# Tuning a nanobody against a Lactobacillales transcriptional regulator

The target, a transcriptional regulator from Lactobacillales: MRFKILDTTTTNNFNDPDIQNKLKQLWVQNNKILTQLAEKKRVIACVYYNYISNYKGNYSVALCREDDMDFDFDTMQYNWRIYKVDTADPIGVINTWKKVWDDEEHGIIKRIYGFDYEQYNLNGNDVTIHIAIQ

The starting nanobody, numbered sequentially along its chain: QVQLVESGGGLVQPGGSLRLSCAASRSDVGFFSMGWYRQAPGKERESVASHSLFFLTFYADSVKGRFTISRDNAKNTVYLQMNSLKPEDTAVYYCTTSGYGSAFASWGQGTQVTVSS

Backbone model:
């Protein structure tokens, strides 16, 4: 699967006091195109990339559409551990990332820190988190 | 920092209906996702339904076809229409919101729903 950046920002989960505003603006400023993609049941991806270190460091985050001809990310680059999000859980994405971090801390997965992504597959009512693994 | 206030709980007979609502304390705060958990006596808290920014609605299998979630983004309010209620739906229902990305979550204080003959 190949993803084209619609918009992007750089932040840190633990050391950026503006993180909530940056992430809000990323989604809200692109709401029109995201709504159009959602209405057409197209895949939307939220891609985490340019990791400085691990999940505790600085990274970039991009909202993406699927595009096979004009793309910034190609998922064939890595092997993936796929985490299904409980979509009935209003905080399911957050809880799934907590599970990813816990699995990494316990040595259950070994992350590459290339890029990772949340996939919003609106055709299947499915949300998954894809972690690049060794 | 954002408080969530649930309302609309109560006592209802099996087969009856209730409508829950949950309003955020600030109407200028946007949320990525809003929805509901519930906790029955002696059981773990479980997810019930969510409504995302993209008009996507999701339901636990146990409530599909009976419950309907809706959202008023202008008011930062989420609603849960509960039809064909069963004794098994008896629980405290908690409103929950997610910020954007892997960010902060907020929880309401809960509202009791009791389904009893």
């Amino acid at each position: 699967m190949r993803f084209k950046i619609l918009d992007t920002t750089t932040t840190n989960n633990f050391n950026d006091p503006d993180i909530q505003n940056k992430l809000k603006q990323l989604w809200v400023q692109n709401n029109k195109i995201l709504t159009q993609l959602a209405e057409k049941k197209r895949v939307i991806a939220c891609v985490y990339y340019n990791y400085i270190s691990n999940y505790k460091g600085n990274y970039s985050v991009a909202l993406c559409r699927e595009d096979d001809m004009d793309f910034d990310f190609d998922t064939m680059q890595y092997n993936w551990r796929i985490y299904k999000v409980d979509t009935a859980d209003p905080i399911g994405v957050i809880n799934t990332w907590k599970k990813v971090w816990d699995d990494e801390e316990h040595g259950i997965i070994k992350r590459i820190y290339g890029f990772d992504y949340e996939q919003y597959n609106l055709n299947g009512n499915d949300v998954t988190i894809h972690i690049a693994i060794q | 920092q954002v408080q969530l206030v649930e309302s609309g709980g109560g006592l209802v007979q099996p087969g009856g209906s209730l409508r829950l609502s949950c309003a955020a304390s600030r109407s200028d705060v946007g949320f990525f996702s809003m929805g509901w958990y519930r906790q029955a006596p002696g059981k773990e808290r479980e997810s019930v339904a969510s409504h995302s920014l993209f008009f996507l609605t999701f339901y636990a299998d146990s409530v599909k076809g009976r419950f309907t979630i809706s959202r008023d983004n202008a008011k930062n309010t989420v609603y849960l229409q509960m039809n064909s209620l069963k004794p098994e739906d008896t629980a405290v229902y908690y409103c929950t919101t997610s910020g954007y990305g892997s960010a902060f979550a907020s929880w309401g204080q809960g509202t009791q729903v009791t389904v009893s003959s």

All structures and binding outcomes here are computed predictions, and none has been measured.

## Trial 1

What does Y to F at position 100 do in the binder's CDR3? It is expected to hurt. Y100 lies against the target's helical L23, K24 and W27, but with F100 the binder cannot be placed reliably. Only a hydroxyl is removed, and the contacts do not explain its importance. The starting design remains the baseline.

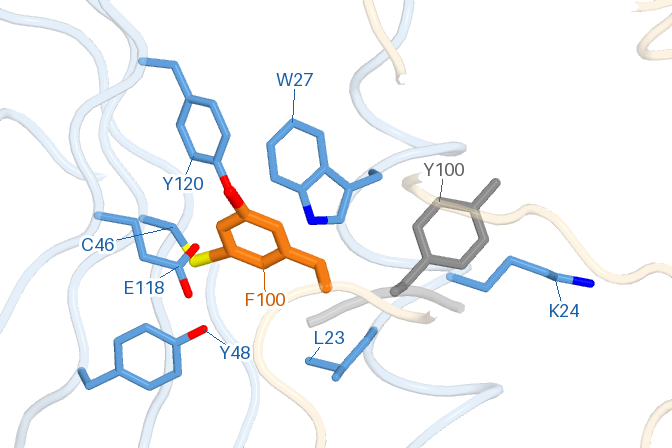
Y to F at position 100 near L23, K24 and W27, with the old side chain gray, the new one orange and target residues blue. Each close-up shows one of several predicted models, with close polar atoms joined by dashes; some don't hold up in repeat predictions, and the text doesn't count them.

## Trial 2

How about S to I at position 52, in CDR2? This is expected to help, and it becomes the baseline. Serine has no consistent partner, while isoleucine grazes target T87. The binder also repositions: its F31, F32 and F55 gain contacts with target K24, V93 and W27 respectively, although F32 leaves W27 and Y120. The benefit may come largely from this rearrangement.

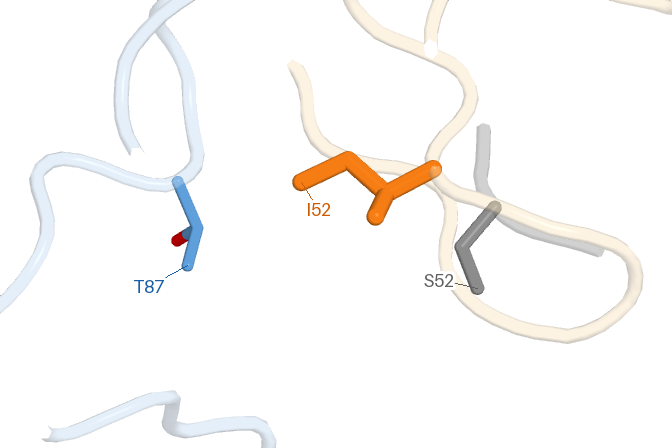
S to I at position 52, beside target T87.

## Trial 3

What follows from F to I at position 55 with G to L at position 99? The pair is expected to hurt and is dropped. F55 spans target W27, A38 and I44, whereas isoleucine keeps only A38. In CDR3, L99 merely brushes target Q20, and the binder shifts. Lost aromatic coverage is a plausible cause, but the two substitutions cannot be separated.

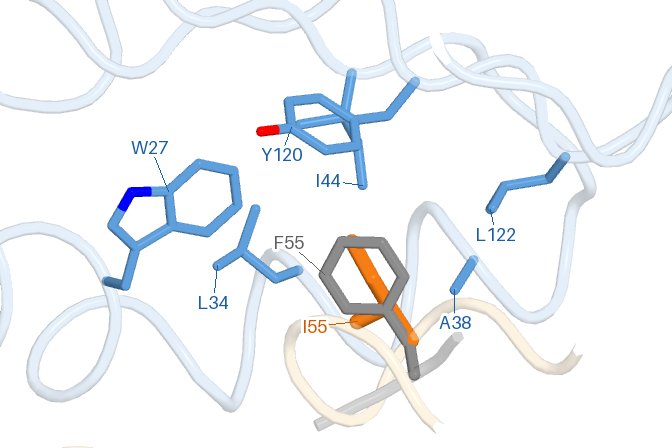
F to I at position 55, among target W27, A38, I44 and Y120.

## Trial 4

Where does T to Q at position 97 lead? The substitution is expected to hurt, so T97 stays. Threonine lightly touches target I91, while glutamine finds no lasting partner, and the binder's neighboring S98 loses I91 too. The longer side chain may disturb the base of CDR3.

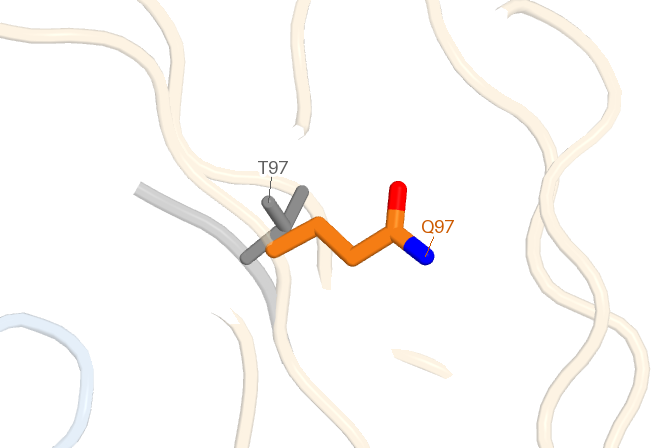
T to Q at position 97, with no target residue near enough to draw.

## Trial 5

What happens with L to E at position 56? Little change is expected, and the baseline stands. Leucine rests against target Y120 and L122, whereas charged glutamate only skims N125. The binder resettles and its F32 regains target W27 and Y120, which may offset the lost hydrophobic contact.

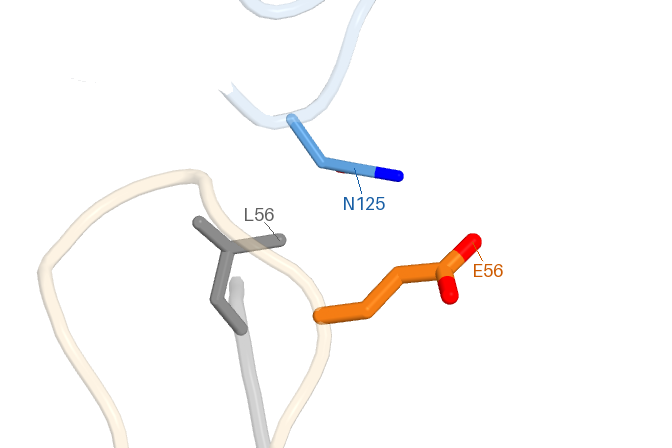
L to E at position 56 near target N125, with the old binder overlaid on the new pose.

## Trial 6

Does D to E at position 28, in CDR1, matter? It is expected to make little difference, so D28 stays. The charge is unchanged, and a contact with target Q20 gives way to glancing ones with Q20, N21 and K24. Binder Y100 gains a hydrogen bond to target E118 but loses I19, perhaps an even trade.

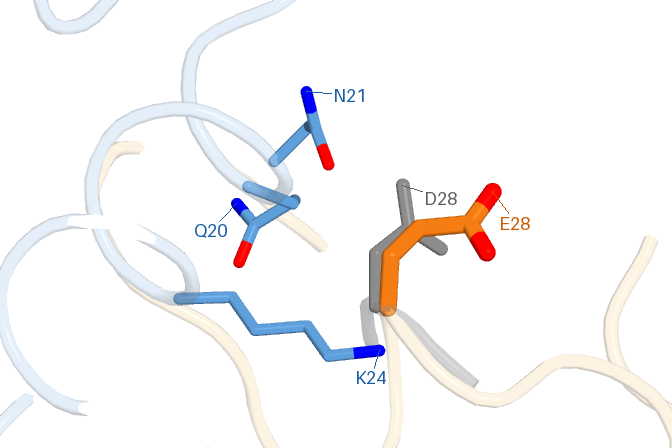
D to E at position 28, near target Q20, N21 and K24.

## Trial 7

What about F to L at position 58, in CDR2? This one is expected to hurt and is not kept. Both side chains meet target T87 and N125. However, binder S50 loses its hydrogen bond to the T87 backbone, and binder L56 trades target Y120 for N125. Branched leucine may crowd its neighbors unfavorably.

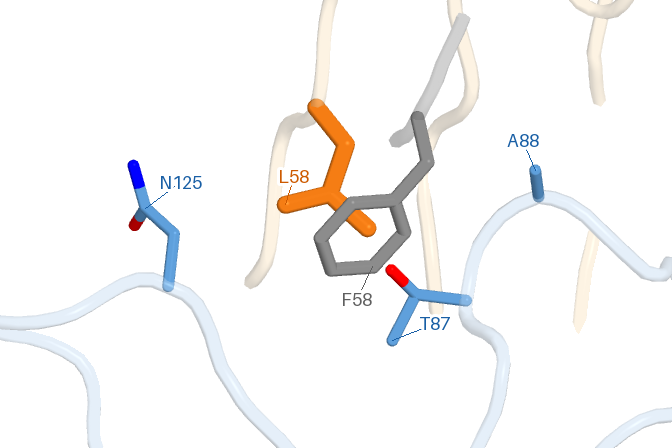
F to L at position 58, beside target T87, A88 and N125.

## Trial 8

How does the binder take F to L at position 54 with S to N at position 98? Together they are expected to hurt badly, and both are discarded. F54 covers target L34 and T35, while leucine reaches only N31. N98 keeps target I91 and adds I94, though it brings a polar amide to those hydrophobic residues. Either substitution could be responsible.

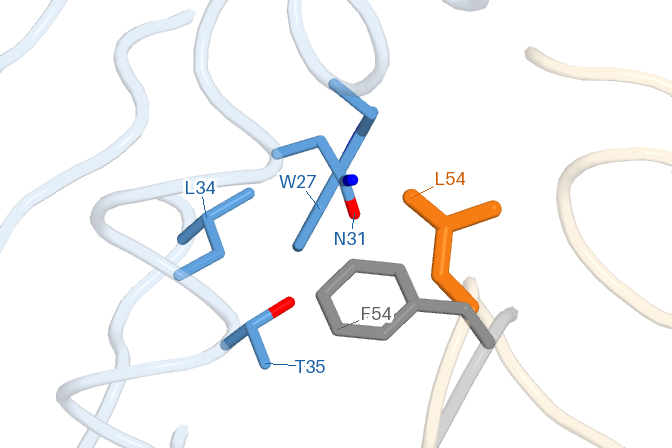
F to L at position 54, near target N31, L34 and T35.

## Trial 9

And S to I at position 33, in CDR1? It is expected to hurt, so serine stays. S33 hydrogen-bonds to the backbone of target P90. Isoleucine touches the proline but has no hydroxyl to offer. The binder moves, losing bonds from its Y37 to target D89 and its S50 to target T87, and the new backbone bonds that form apparently fail to compensate.

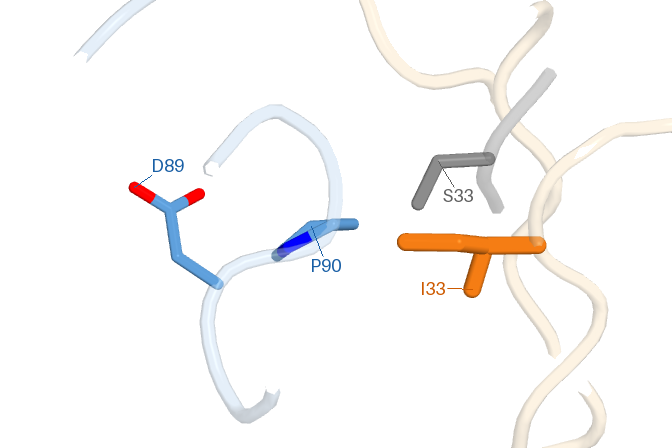
S to I at position 33, beside target D89 and P90.

## Trial 10

What comes of F to G at position 58? It is expected to help greatly and becomes the baseline. The ring's contacts with target T87 and N125 shrink to a faint touch on T87 and A88, but the neighbors close in. Binder I52 settles against T87, L56 reaches N125, and the T57 backbone hydrogen-bonds to N125. Since leucine fared poorly here, the gain probably needs the room or flexibility that glycine offers.

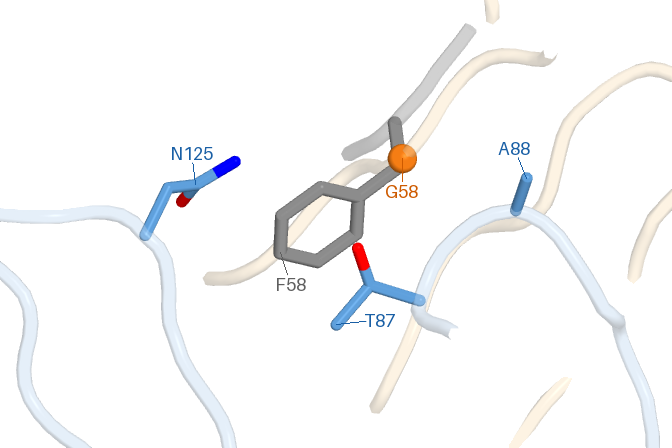
F to G at position 58, near target T87, A88 and N125.

## Trial 11

What is the effect of V to D at position 29 with G to S at position 101? The pair is expected to help, and both join the baseline. Valine has no regular partner, while D29 just reaches the oppositely charged target K24. Where glycine made only faint contacts, S101 rests against target I19 and forms a backbone hydrogen bond with Q20. Binder G30 and Y100 also engage Q20, though the T57 bond to target N125 goes. A firmer hold on this helix may explain the gain, but neither substitution can claim it alone.

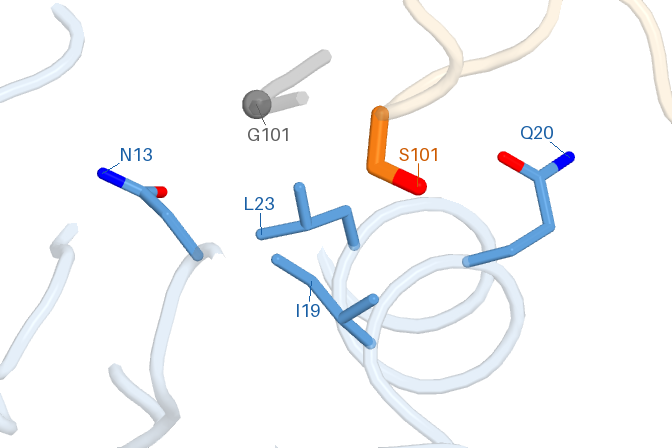
G to S at position 101, near target I19, Q20 and L23.

## Trial 12

Does S to N at position 102 shift the balance? No real change is expected, and S102 stays. Both polar side chains graze target I94, and asparagine adds only a slight touch on N13, suggesting a peripheral position.

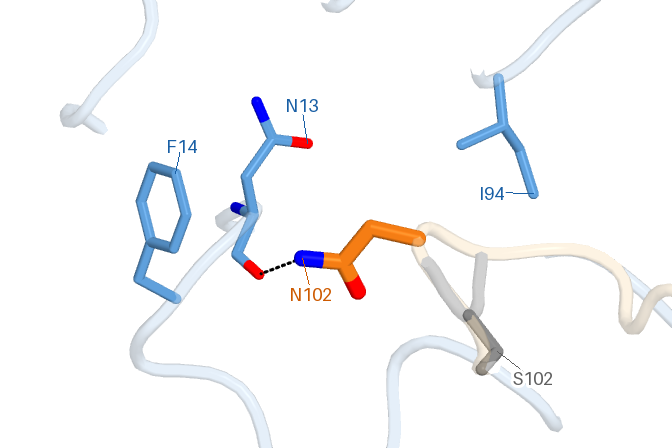
S to N at position 102, near target N13, F14 and I94.

## Trial 13

What if CDR1 takes G to N at position 30? Predicted binding stays about level, so glycine remains. Its backbone hydrogen bond to target Q20 is exchanged for asparagine's contact with target V28, and the two seem to balance.

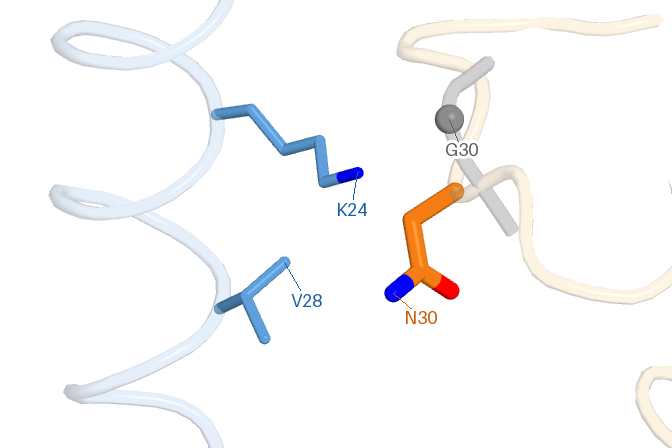
G to N at position 30, near target K24 and V28.

## Trial 14

How do S to P at position 102 and A to L at position 103 fare? They are expected neither to help nor to hurt, and the baseline holds. In place of serine's faint touch on target I94, proline meets N13 and W101. Leucine reaches target F14, where alanine had no partner. Binder G30 loses its bond to target Q20, which may cancel these gains.

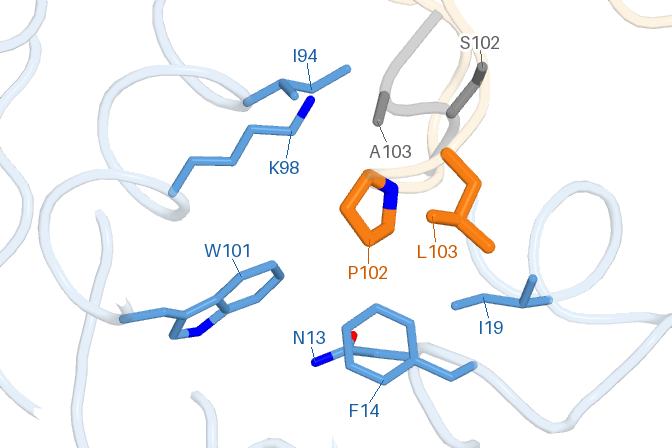
S to P at position 102 and A to L at position 103, near target N13, F14 and W101.

## Trial 15

What do S to G at position 33 and G to Y at position 99 bring? The combination is expected to hurt and is set aside. Glycine gives up the hydrogen bond to target P90. Y99 presses on target Q20, which glycine only brushed, while binder G30 loses its bond there. The missing hydroxyl echoes trial 9, but bulk at 99 may contribute too.

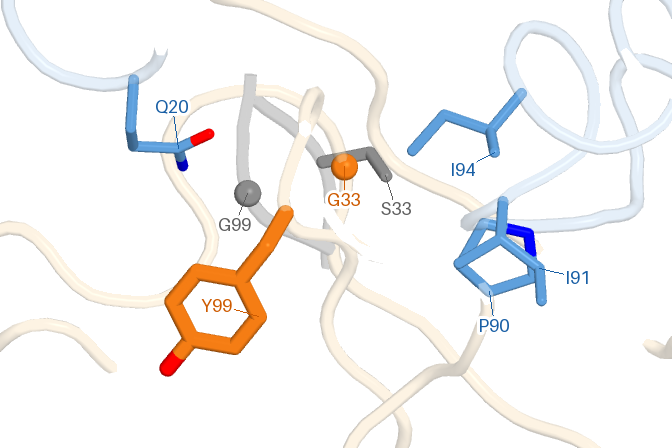
G to Y at position 99 and S to G at position 33, near target Q20, P90 and I91.

## Trial 16

What does A to L at position 103 do alone? Predicted binding is much the same, so alanine stays. Leucine again reaches target F14, and binder G30 again loses target Q20. An added hydrophobic contact need not be a net gain.

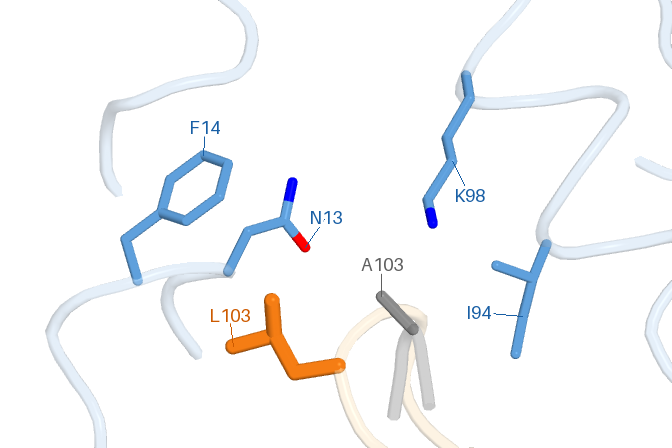
A to L at position 103, near target N13, F14 and I94.

## Trial 17

What about Y to F at position 59, in CDR2? It is expected to have little effect and is not adopted. Either ring only skims target A88, so this hydroxyl seems dispensable.

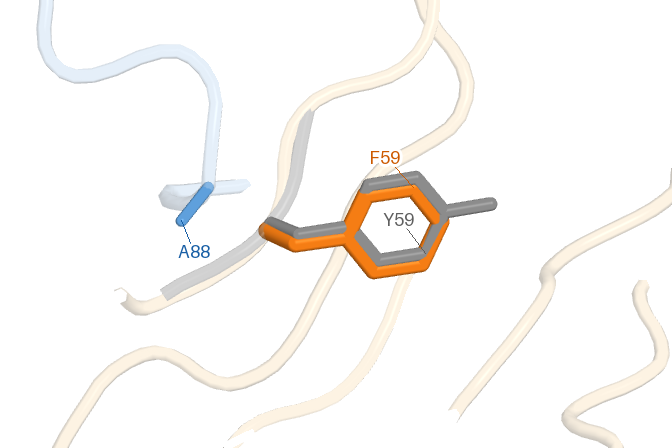
Y to F at position 59, beside target A88.

## What the target wants

The best design comes from trial 11 and carries V to D at position 29, S to I at position 52, F to G at position 58 and G to S at position 101. Its interface is confidently modelled, and it is predicted to bind far better than the start.

Its sequence: QVQLVESGGGLVQPGGSLRLSCAASRSDDGFFSMGWYRQAPGKERESVASHILFFLTGYADSVKGRFTISRDNAKNTVYLQMNSLKPEDTAVYYCTTSGYSSAFASWGQGTQVTVSS

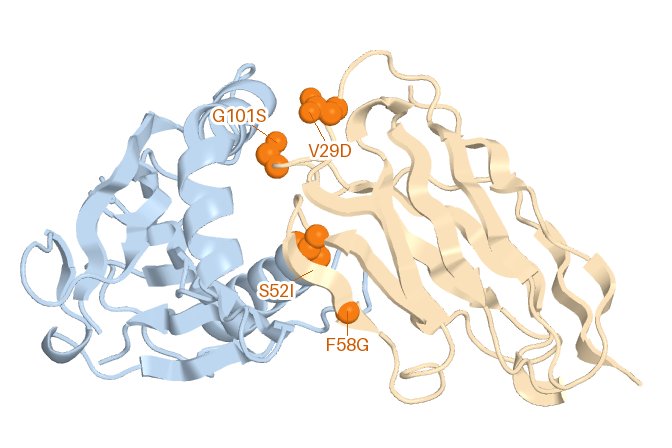
The final complex, with the target pale blue, the binder pale orange and side chains that differ from the start as orange spheres.

Along the target's loop from D86 to I91, the predictions favor hydroxyl-bearing binder residues: S33, Y37, S47 and S50 hydrogen-bond to P90, D89, D86 and T87 respectively. Over the target's W27, L34, A38, I44 and Y120, they favor a hydrophobic CDR2 tip of L53, F54 and F55, although the two rings were replaced only in paired substitutions. Beside target T87 and N125, they favor isoleucine at binder position 52 and glycine at 58. The target helix from I19 to W27 is held by binder Y100, with backbone hydrogen bonds from G30, Y100 and S101 to Q20.

The predictions argue against removing the hydroxyl at binder position 33 or 100, and against glutamine at 97 or leucine at 58. Both pairs that enlarged G99 also fared poorly. Positions 28, 30, 56, 59, 102 and 103 tolerate the substitutions tried, without an expected gain.